Mutating an antibody against a phage head-tail connector protein

The target is the phage gp6-like head-tail connector protein from Oscillospiraceae: MAELIDQAIAYARVEEDKEAVRPIFDAAENYIINAIEQKDKAENEKNPIFCLAVEMLFAHWYDNRGAVGETGTLPFGLQSLIAQLTYSTPSAAQEGTEGI

The starting antibody Fv, numbered sequentially along each chain, is: VH: EVQLVESGPALVKPTQTLTLTCSFSGFSVSTSGVGVSWIRQPPGKALEWLALINLNPSNRYITYSSSLKTRLTISKDTSKSQVVLTMTNMDPVDTATYYCARSVLLLEFLGKVIDLWGRGTLVTVSS VL: QPVLTQPPSASGTPGQRVTISCSGSSSNIGFMTVSWYQQVPGTAPKLLIYGNNKRPSGVPDRFSGSKSATSASLAISGLQSEDEADYYCAARDKSLNFATVFGGGTKLTVL

Predicted structure:
């Protein structure tokens, strides 16, 4: 089974060696893990929605290396993937982002 | 209406263990990305974050302050809508107002924010 | 020695614009979003700004936030006497397992 970084490299069509982009991949993976609050790497990598979320964020940051952490620069549709990855589907109020 | 209320002793002797309870209401524990943080503030001093626990009943995701990790334990009982913080070996320097607060995941940013604070409970550590 | 650095105090007269800075690093402000909290003396903190520059419902539009690189700024325009409070910046820090870190706080005095 290909490592998730290899799948992300293929998804983003990376031309550099794997180790040259590993910091970007690690940042993307850690960002998604933190958002879904699930650290079990083996379990996460079995979930194709998790893999796609990491691949999308990696590709975005690979193409836009100044965009890491910036508001409004996240890939279109990533919110929906994160919502699906959480234990409970977010309510309509959470889609508005404001318990505030 | 969302509420969080801290309860526990007002006075603790040095070396004792402090146990604080956060009773929360008005939001679902099955809502994704919701958690409870504990923060303290010594009189006249800055806020200091202590710990976070997620409220999802299916798993346990806990983060502690690195400097206090060996003294802190956080747990939840979602059937009672409670989060409990335990801090061992209390010292007069731990005198502070202790807050529990709701942390929510904002999907727009994929980041958590403390969006609502309890009113706090003052804990004095003295002989 | 807070992870995020704020000036210990700021002041202004009614109607003026005041800014409060918050300096961090690539592992916190440079990676994660910034929040700001207002604490009126004797009360609990209240969320003032989230996601770098968003206001929760009920926060007047004279409060605004911004972020550039590893620094953030809170601006208060049209300063009013009720703005006299302590202000804290906060962010999560990836090097601390995404623990929340606060600034040391800025005491704002309205003259």
């Amino acid at each position: 089974m290909a490592e998730l970084i290899d799948q992300a490299i293929a998804y983003a069509r990376v031309e550099e060696d794997k180790e040259a982009v590993r910091p970007i991949f690690d940042a993307a993976e850690n960002y998604i893990i933190n958002a879904i609050e699930q650290k079990d790497k083996a379990e996460n990598e079995k979930n194709p929605i998790f893999c796609l979320a990491v691949e999308m964020l990696f590709a975005h940051w690979y193409d836009n290396r100044g965009a890491v952490g910036e508001t409004g620069t996240l890939p279109f549709g990533l919110q929906s993937l994160i919502a699906q990855l959480t234990y409970s589907t977010p309510s309509a109020a959470q889609e508005g982002t404001e318990g505030i | 209406e969302v509420q969080l209320v801290e309860s526990g002793p007002a006075l603790v002797k040095p070396t004792q263990t402090l146990t604080l309870t956060c009773s929360f209401s008005g939001f679902s524990v099955s809502t994704s990305g919701v958690g409870v943080s504990w923060i303290r503030q010594p009189p006249g001093k800055a806020l200091e974050w202590l710990a976070l626990i997620n409220l999802n009943p299916s798993n346990r995701y806990i983060t502690y302050s690195s400097s206090l990790k060996t003294r802190l334990t956080i747990s939840k009982d979602t059937s009672k809508s409670q989060v409990v913080l335990t801090m061992t070996n209390m010292d007069p320097v731990d005198t502070a107002t202790y807050y529990c607060a709701r942390s929510v995941l904002l999907l727009e940013f994929l980041g958590k924010v403390i969006d609502l604070w309890g009113r706090g409970t003052l804990v004095t550590v003295s002989s | 020695q807070p992870v995020l650095t704020q000036p210990p105090s700021a002041s202004g007269t009614p109607g003026q614009r005041v800014t409060i800075s918050c300096s961090g690093s690539s592992s916190n402000i440079g990676f994660m979003t910034v929040s700001w909290y207002q604490q009126v003396p004797g009360t609990a903190p209240k969320l003032l700004i989230y996601g770098n520059n968003k206001r929760p419902s009920g926060v007047p539009d004279r409060f605004s936030g911004s972020k550039s690189a590893t620094s953030a700024s809170l601006a208060i325009s049209g300063l009013q006497s009720e703005d006299e409070a302590d202000y804290y910046c906060a962010a999560r820090d990836k090097s601390l397992n995404f623990a929340t870190v606060f600034g040391g706080g800025t005491k704002l005095t309205v003259l």

Every structure and every change in binding described here comes from computation, not from measurement.

Would we regret ordering heavy-chain S58D+L110M? Probably, since predicted binding is far worse than for the starting design, our first reference. Leu110 in CDR-H3 rests against the target's Tyr31, Leu74, Leu78 and Ile82, while Ser58 in CDR-H2 has no lasting contact. The mutant cannot be placed reliably on the target. Flexible methionine may fill that hydrophobic patch less well than branched leucine, but the new aspartate could also be responsible.

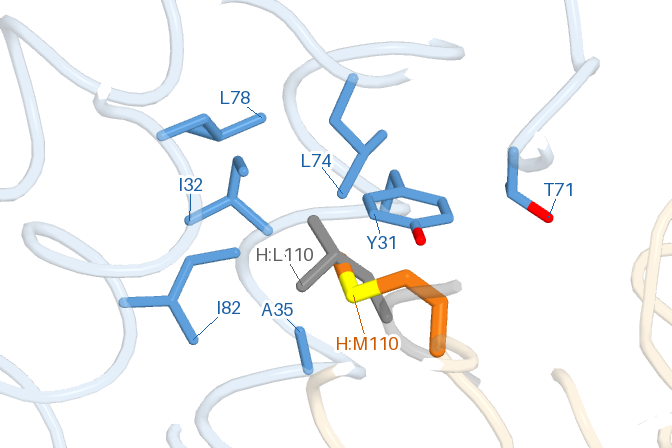
Heavy-chain L110M near the target's Tyr31, Leu74, Leu78 and Ile82, with the old side chain gray, the new one orange and target residues blue. Each close-up shows one of several predicted models, with close polar atoms joined by dashes; only those that persist from model to model count as bonds in the text.

Does the light-chain F98Y mutant lose affinity for the target? Yes, affinity is predicted to fall. Phe98 in CDR-L3 lies against Asn30 and Asn34 on a target helix, and with tyrosine there the binding mode becomes uncertain. The only addition is a hydroxyl, so I infer that the site has little room or no good partner for it.

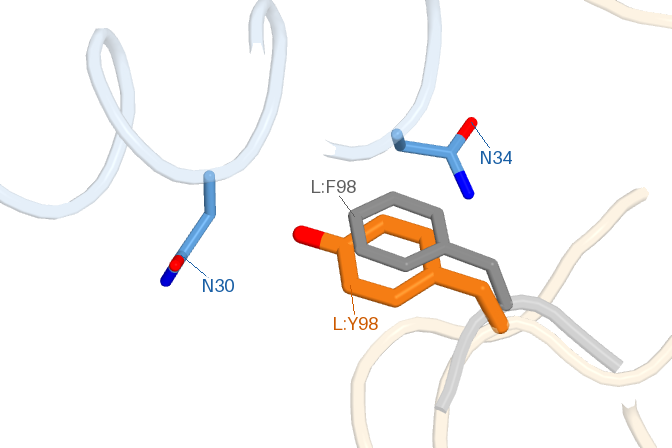
Light-chain F98Y, laid onto the reference's pose, beside the target's Asn30 and Asn34.

Does heavy-chain S58L with light-chain F98Q hold onto the target as well as the reference? No, it is expected to hold on less well. Glutamine might seem a natural partner for asparagines, but it gives up the flat ring that covers them. No dependable complex emerges, and we cannot separate that substitution from the leucine added at 58.

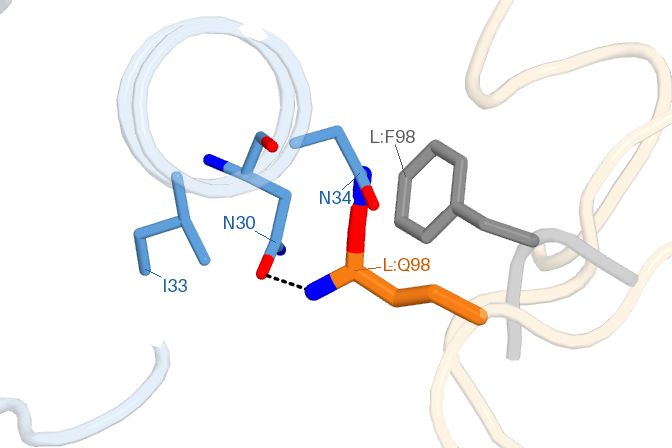
Light-chain F98Q with the target's Asn30, Ile33 and Asn34.

What should we expect from heavy-chain N56W with light-chain F98Q? Binding is likely to be severely impaired. Asn56 in CDR-H2 only grazes the target's Tyr87, and the mutant's placement is again unresolved. The larger drop than in the previous glutamine mutant hints that bulky tryptophan is an added burden.

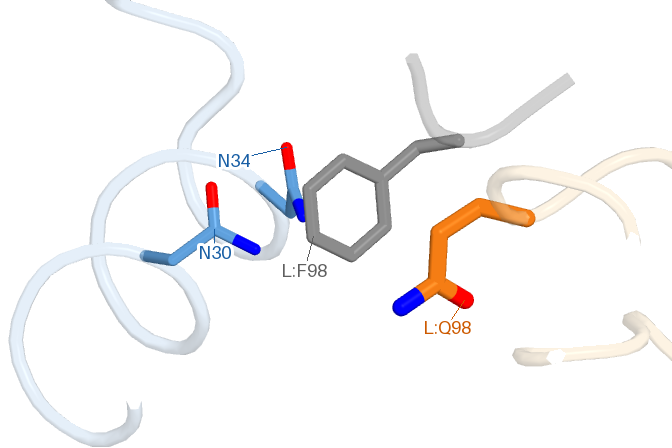
Light-chain F98Q beside the target's Asn30 and Asn34.

In the model, does heavy-chain L107W+G111E tighten or loosen the complex? It tightens it. Leu107 in CDR-H3 sits against the target's Gln79, Ile82 and Ala83. Tryptophan keeps Ile82 and Ala83, reaches the loop residues Ser88 and Pro90, and hydrogen-bonds to Gln79 through its backbone. Glu111 brushes the target's Tyr31, where glycine had no stable contact.

The antibody also shifts: light-chain Phe98 gains the target's Tyr31, heavy-chain Leu110 loses it, and light-chain Arg92 gives up a hydrogen bond to Asn34. The broad indole ring is an appealing explanation, though neither mutation is tested alone. Both are carried into the new reference.

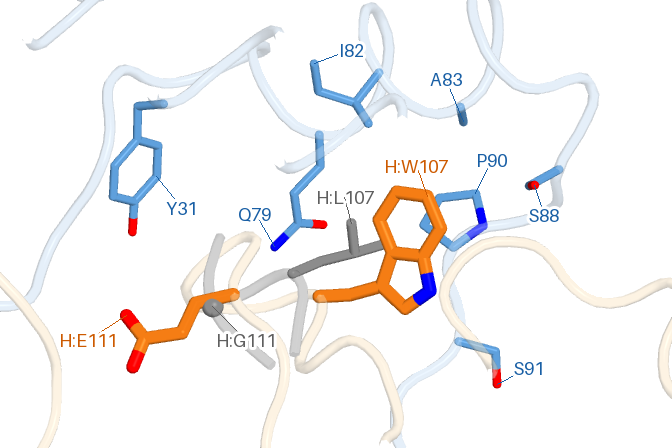
Heavy-chain L107W+G111E with the target's Tyr31, Gln79, Ile82, Ala83, Ser88 and Pro90.

Would heavy-chain K112Y be an order to regret? Probably, as computed binding drops sharply. Lys112 in CDR-H3 lies along the target's loop residue Glu37 and forms a salt bridge with it. Tyrosine cannot supply that charge, and the model finds no convincing arrangement. The ion pair, or the slender chain that delivers it, seems important.

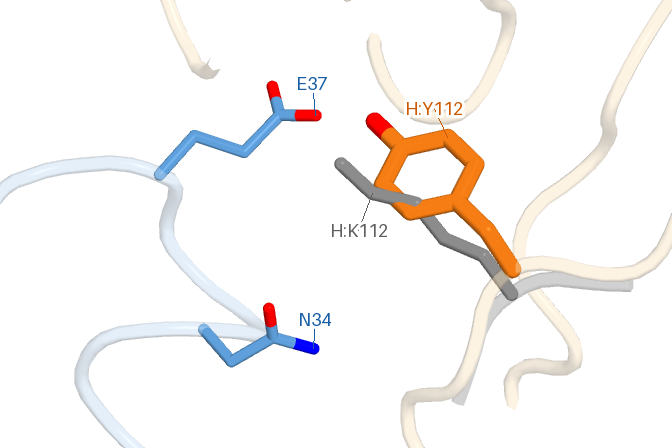
Heavy-chain K112Y, laid onto the reference's pose, near the target's Asn34 and Glu37.

Does heavy-chain F27L with light-chain F98Y cost affinity? Yes, the predicted loss is large. Phe27 in CDR-H1 only skims the target's Gly96, while Phe98 now covers Asn30 and Tyr31. The mutant has no trustworthy pose. Tyrosine at 98 has already fared poorly alone, and shrinking Phe27 may also disturb the support of its own loop.

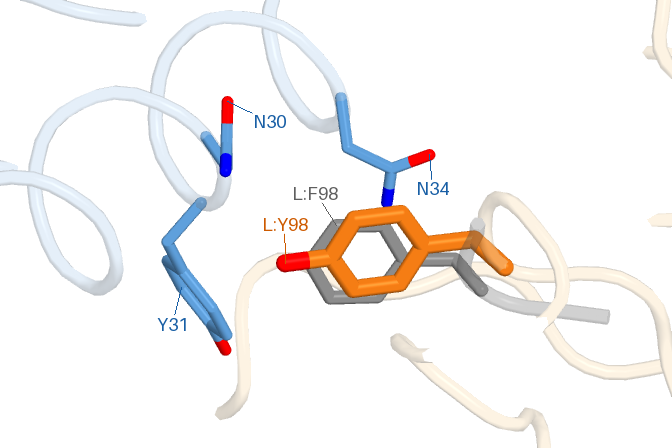
Light-chain F98Y beside the target's Asn30, Tyr31 and Asn34.

Does light-chain F31T+P56H keep its grip as well as before? No, the modelled grip is much weaker. Phe31 in CDR-L1 nestles against the target's Tyr31, Trp61 and Val68, whereas Pro56 in CDR-L2 is marginally in touch with Gly99 and Ile100. We get no reliable structure to inspect. Threonine is probably too small and polar for that aromatic cluster, though replacing proline may contribute.

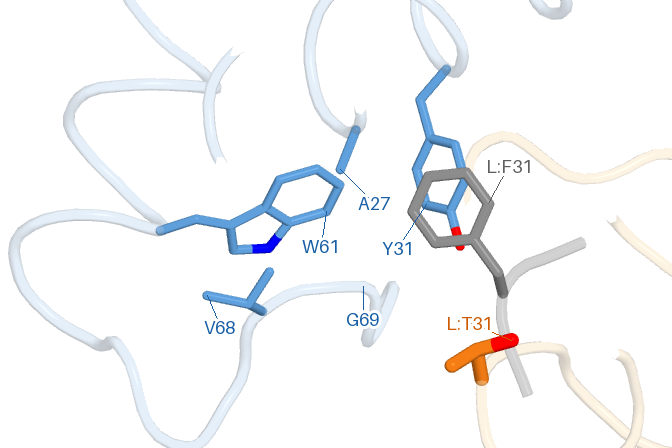
Light-chain F31T with the target's Ala27, Tyr31, Trp61 and Val68.

How is heavy-chain S28G+F109L expected to compare with the reference? Binding is likely impaired. Position 28 in CDR-H1 grazes the target's Glu95 either way, and position 109 in CDR-H3 keeps its backbone hydrogen bond to Tyr31. Farther off, light-chain Leu47 loses the target's Ile100 and heavy-chain Leu110 gains Gln79. These contacts do not clearly explain the decline.

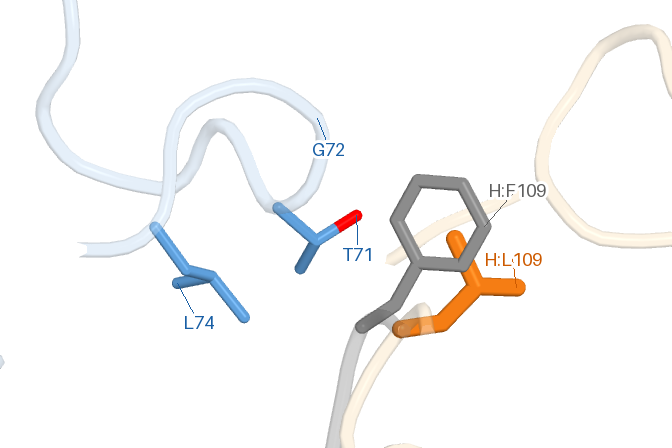
Heavy-chain F109L near the target's Thr71, Gly72 and Leu74.

Does light-chain S57Y make the computed complex tighter or looser? Tighter. Ser57 in CDR-L2 just reaches the target's Gly99, and tyrosine makes similarly faint contact with Ile100, the last residue of the target's tail. The clearer gains are in the heavy chain, where Trp107 and Leu110 settle against the target's Gln79 and the Ile62 backbone hydrogen-bonds to Lys39. The benefit may therefore be indirect. Tyr57 joins the reference.

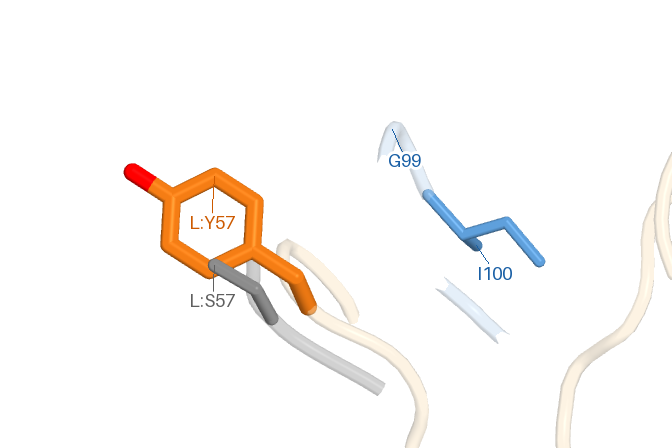
Light-chain S57Y beside the target's Gly99 and Ile100.

Would we be sorry to order heavy-chain S32R? Probably, because predicted binding gets worse. Ser32 in CDR-H1 rests on the target's Thr86. Arginine keeps that contact, adds a hydrogen bond to the Thr86 backbone and reaches Tyr87. But the antibody moves: heavy-chain Trp107 loses the target's Gln79 and Ser88, and heavy-chain Asp115 loses Ile100. The long side chain apparently earns its local contacts at the expense of better ones elsewhere.

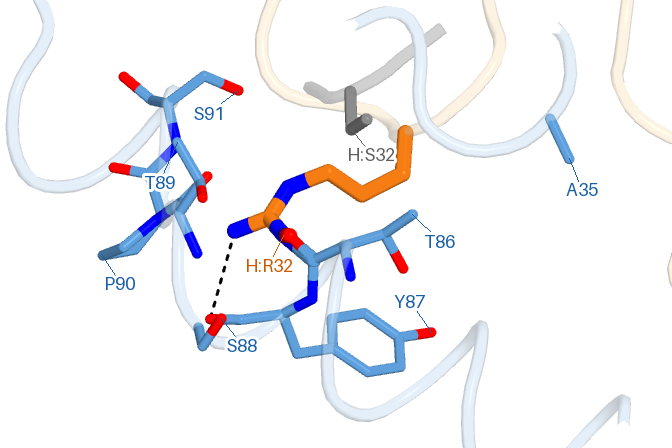
Heavy-chain S32R with the target's Thr86, Tyr87, Ser88 and Pro90.

Does heavy-chain L106E with light-chain R92Q lose affinity? No, it is predicted to gain affinity. Neither old side chain has a persistent contact in the reference. Now Glu106 in CDR-H3 lies against the target's Ile100, and Gln92 in CDR-L3 lightly meets Asn34. In the heavy chain, Glu111 gains a hydrogen bond to the target's Tyr31, Lys112 gains one to the Asn34 backbone, and Val113 reaches Ile100, while Asn54 and Tyr61 lose hydrogen bonds. A better-seated CDR-H3 plausibly outweighs those losses. We cannot divide the credit, and both mutations enter the reference.

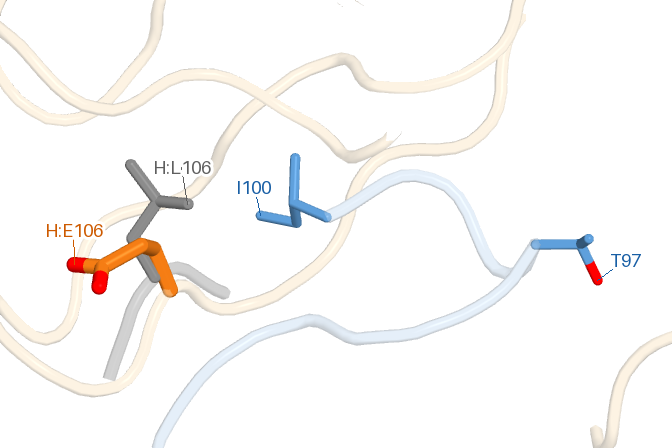
Heavy-chain L106E near the target's Thr97 and Ile100.

Does heavy-chain L105F hold on as well as the reference? No, its predicted hold is far weaker. Leu105 in CDR-H3 makes only glancing contact with the target's Ala35, which might suggest space to fill. Yet with phenylalanine the model cannot settle on a complex. Perhaps the rigid ring crowds the helix or distorts the antibody's loop.

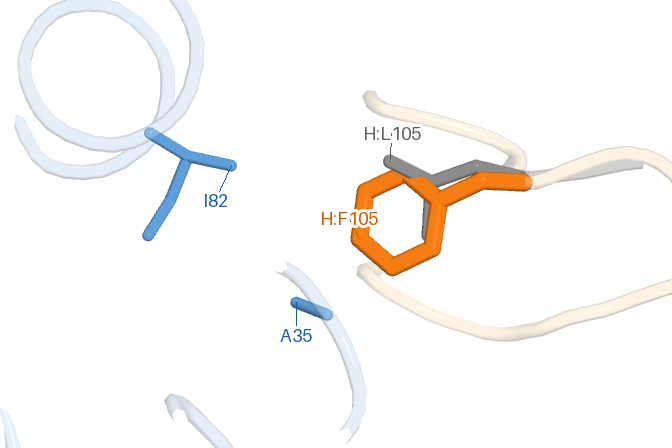
Heavy-chain L105F, laid onto the reference's pose, near the target's Ala35 and Ile82.

What is the outlook for heavy-chain Y61F+E108I? Binding is likely to be greatly impaired. Tyr61 in CDR-H2 leans on the target's Glu37 and Lys39, and the backbone of Glu108 in CDR-H3 hydrogen-bonds to Gln79. Neither replacement keeps a steady contact, and as the pose shifts, heavy-chain Trp107 leaves the target's Ser88 and Pro90. Both mutations remove polar groups, and either might unseat the antibody.

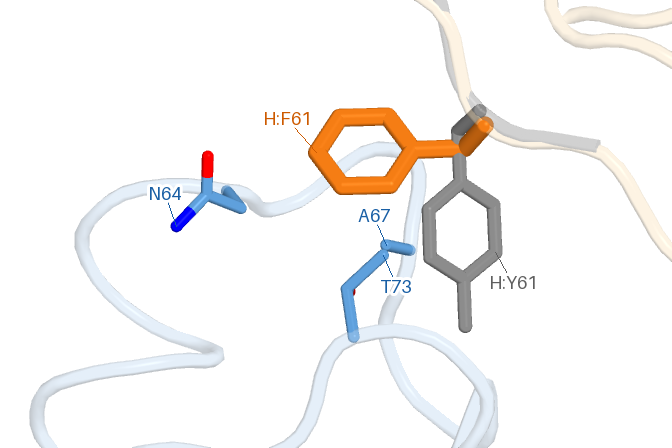
Heavy-chain Y61F, with the reference antibody laid onto the new pose, near the target's Asn64, Ala67 and Thr73.

Does heavy-chain F109Y+K112R tighten or loosen the modelled complex? It loosens it greatly. Tyr109 retains the backbone hydrogen bond to the target's Tyr31 and adds contact with Gly72. Arg112 retains the Glu37 salt bridge and the bond to the Asn34 backbone, adding another to the Ala35 backbone. Light-chain Tyr57 does lose the target's Gly96, but the contacts hardly account for so large a drop. Conservative substitutions with extra contacts can still fare badly.

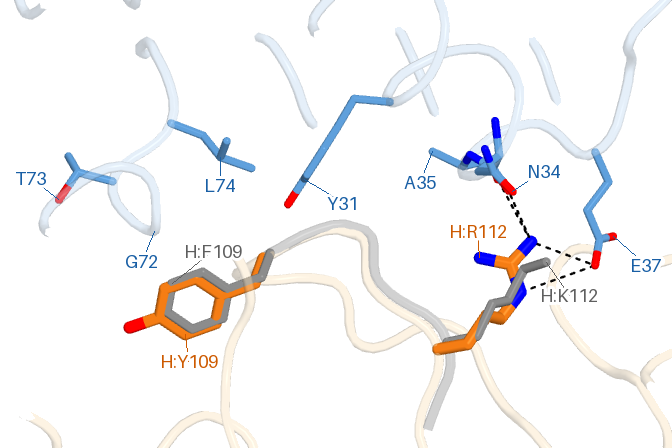
Heavy-chain F109Y+K112R with the target's Tyr31, Asn34, Ala35, Glu37 and Gly72.

Is heavy-chain E111R something we would regret ordering? Not really; predicted binding is about the same. Glu111 hydrogen-bonds to the target's Tyr31. Arginine does too, while also lying against that residue and bonding to its backbone and to Asn34. Since reversing the charge matters so little, this spot seems to accept a long polar side chain of either sign. The reference keeps glutamate.

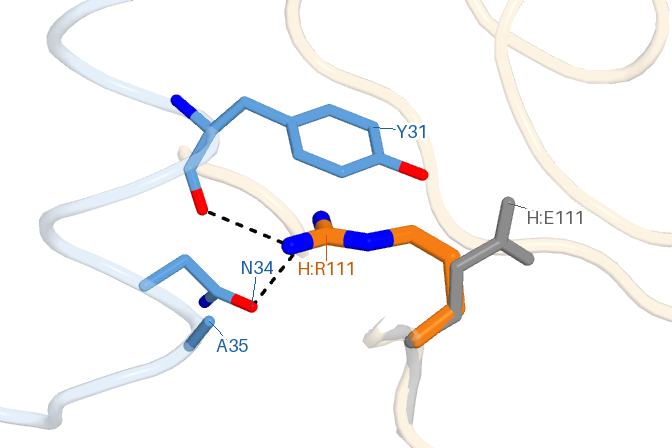
Heavy-chain E111R beside the target's Tyr31, Asn34 and Ala35.

Does heavy-chain L105I with light-chain Y50E give up affinity? Yes, a great deal in the prediction. Isoleucine meets the target's Ala35 more fully than leucine does. However, the framework residue Tyr50 rests against the target's Ile100, and glutamate abandons that contact. The pose changes, with heavy-chain Val104 also losing Ile100 and heavy-chain Trp107 losing Ser88 and Pro90. I suspect the lost ring beside the tail, although position 105 has already proved sensitive.

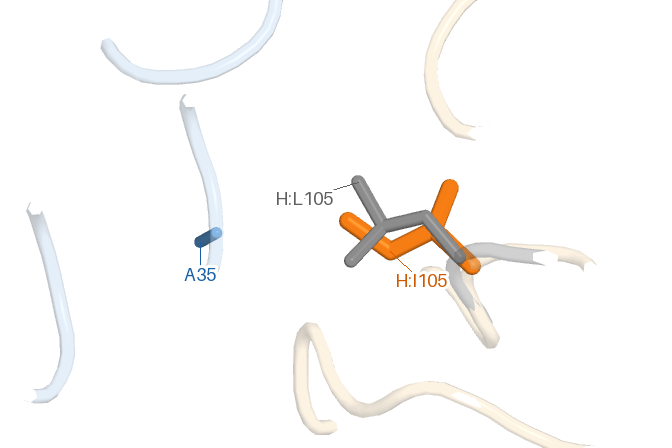
Heavy-chain L105I beside the target's Ala35.

Does heavy-chain F109L with light-chain F98L hold the target as well as before? No, it is computed to hold less well. Leu109 preserves the backbone bond to the target's Tyr31, but where Phe98 spans Asn30, Tyr31 and Asn34, leucine reaches only Asn34. Heavy-chain Trp107 also loses the target's Pro90, though CDR-H2 gains hydrogen bonds. Reduced coverage of the helix is a plausible cause, but F109L appears in an earlier weakened mutant too.

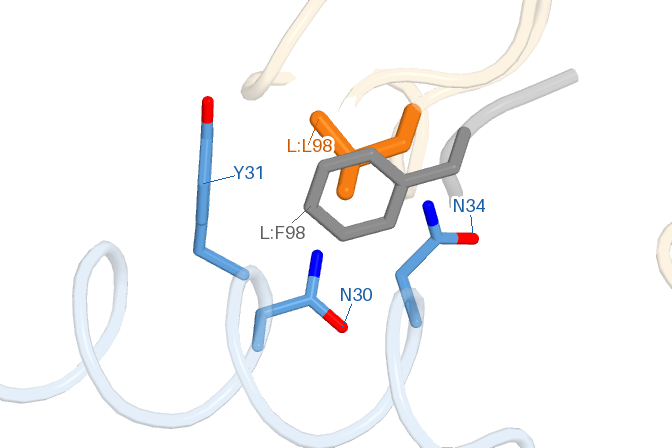
Light-chain F98L with the target's Asn30, Tyr31 and Asn34.

The best design overall carries heavy-chain L106E+L107W+G111E and light-chain S57Y+R92Q. It has a confidently modelled interface and is predicted to bind far better than the start. Its sequence is: VH: EVQLVESGPALVKPTQTLTLTCSFSGFSVSTSGVGVSWIRQPPGKALEWLALINLNPSNRYITYSSSLKTRLTISKDTSKSQVVLTMTNMDPVDTATYYCARSVLEWEFLEKVIDLWGRGTLVTVSS VL: QPVLTQPPSASGTPGQRVTISCSGSSSNIGFMTVSWYQQVPGTAPKLLIYGNNKRPYGVPDRFSGSKSATSASLAISGLQSEDEADYYCAAQDKSLNFATVFGGGTKLTVL

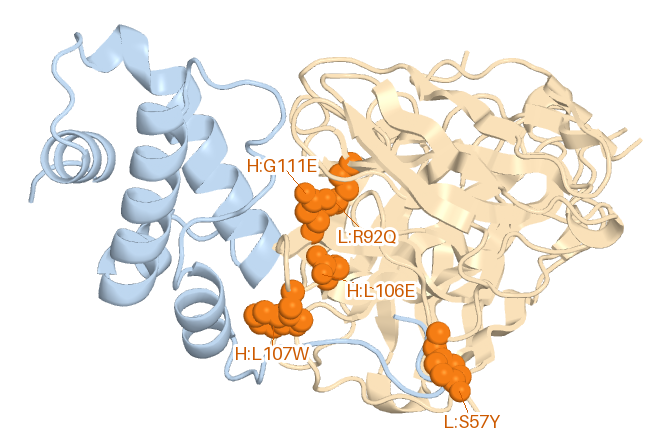
The whole final complex, with the target pale blue, the antibody pale orange and side chains that differ from the start as orange spheres.

So what does this target want from a binder? Along its helix bearing Asn30, Tyr31 and Asn34, and at Trp61, the predictions favor phenylalanines at light-chain 31 and 98, with a long polar residue at heavy-chain 111. On the patch formed by its Leu74, Leu78, Ile82 and Ala83, extending to Pro90, they favor heavy-chain Leu110 and the broad ring of Trp107. Its Glu37 and Lys39 are best met by heavy-chain Lys112 and Tyr61. Its tail is best held by light-chain Tyr50 and Tyr57 together with heavy-chain Val104, Glu106, Val113 and Asp115. Many of these preferences come from paired mutations and remain tentative.

The clearest things to avoid, each predicted to weaken binding on its own, are tyrosine at light-chain 98 or heavy-chain 112, arginine at heavy-chain 32 and phenylalanine at heavy-chain 105. Heavy-chain Phe109 also seems best left alone. Above all, the predictions favor mutations that keep CDR-H3 seated across the target over those that merely add a local contact.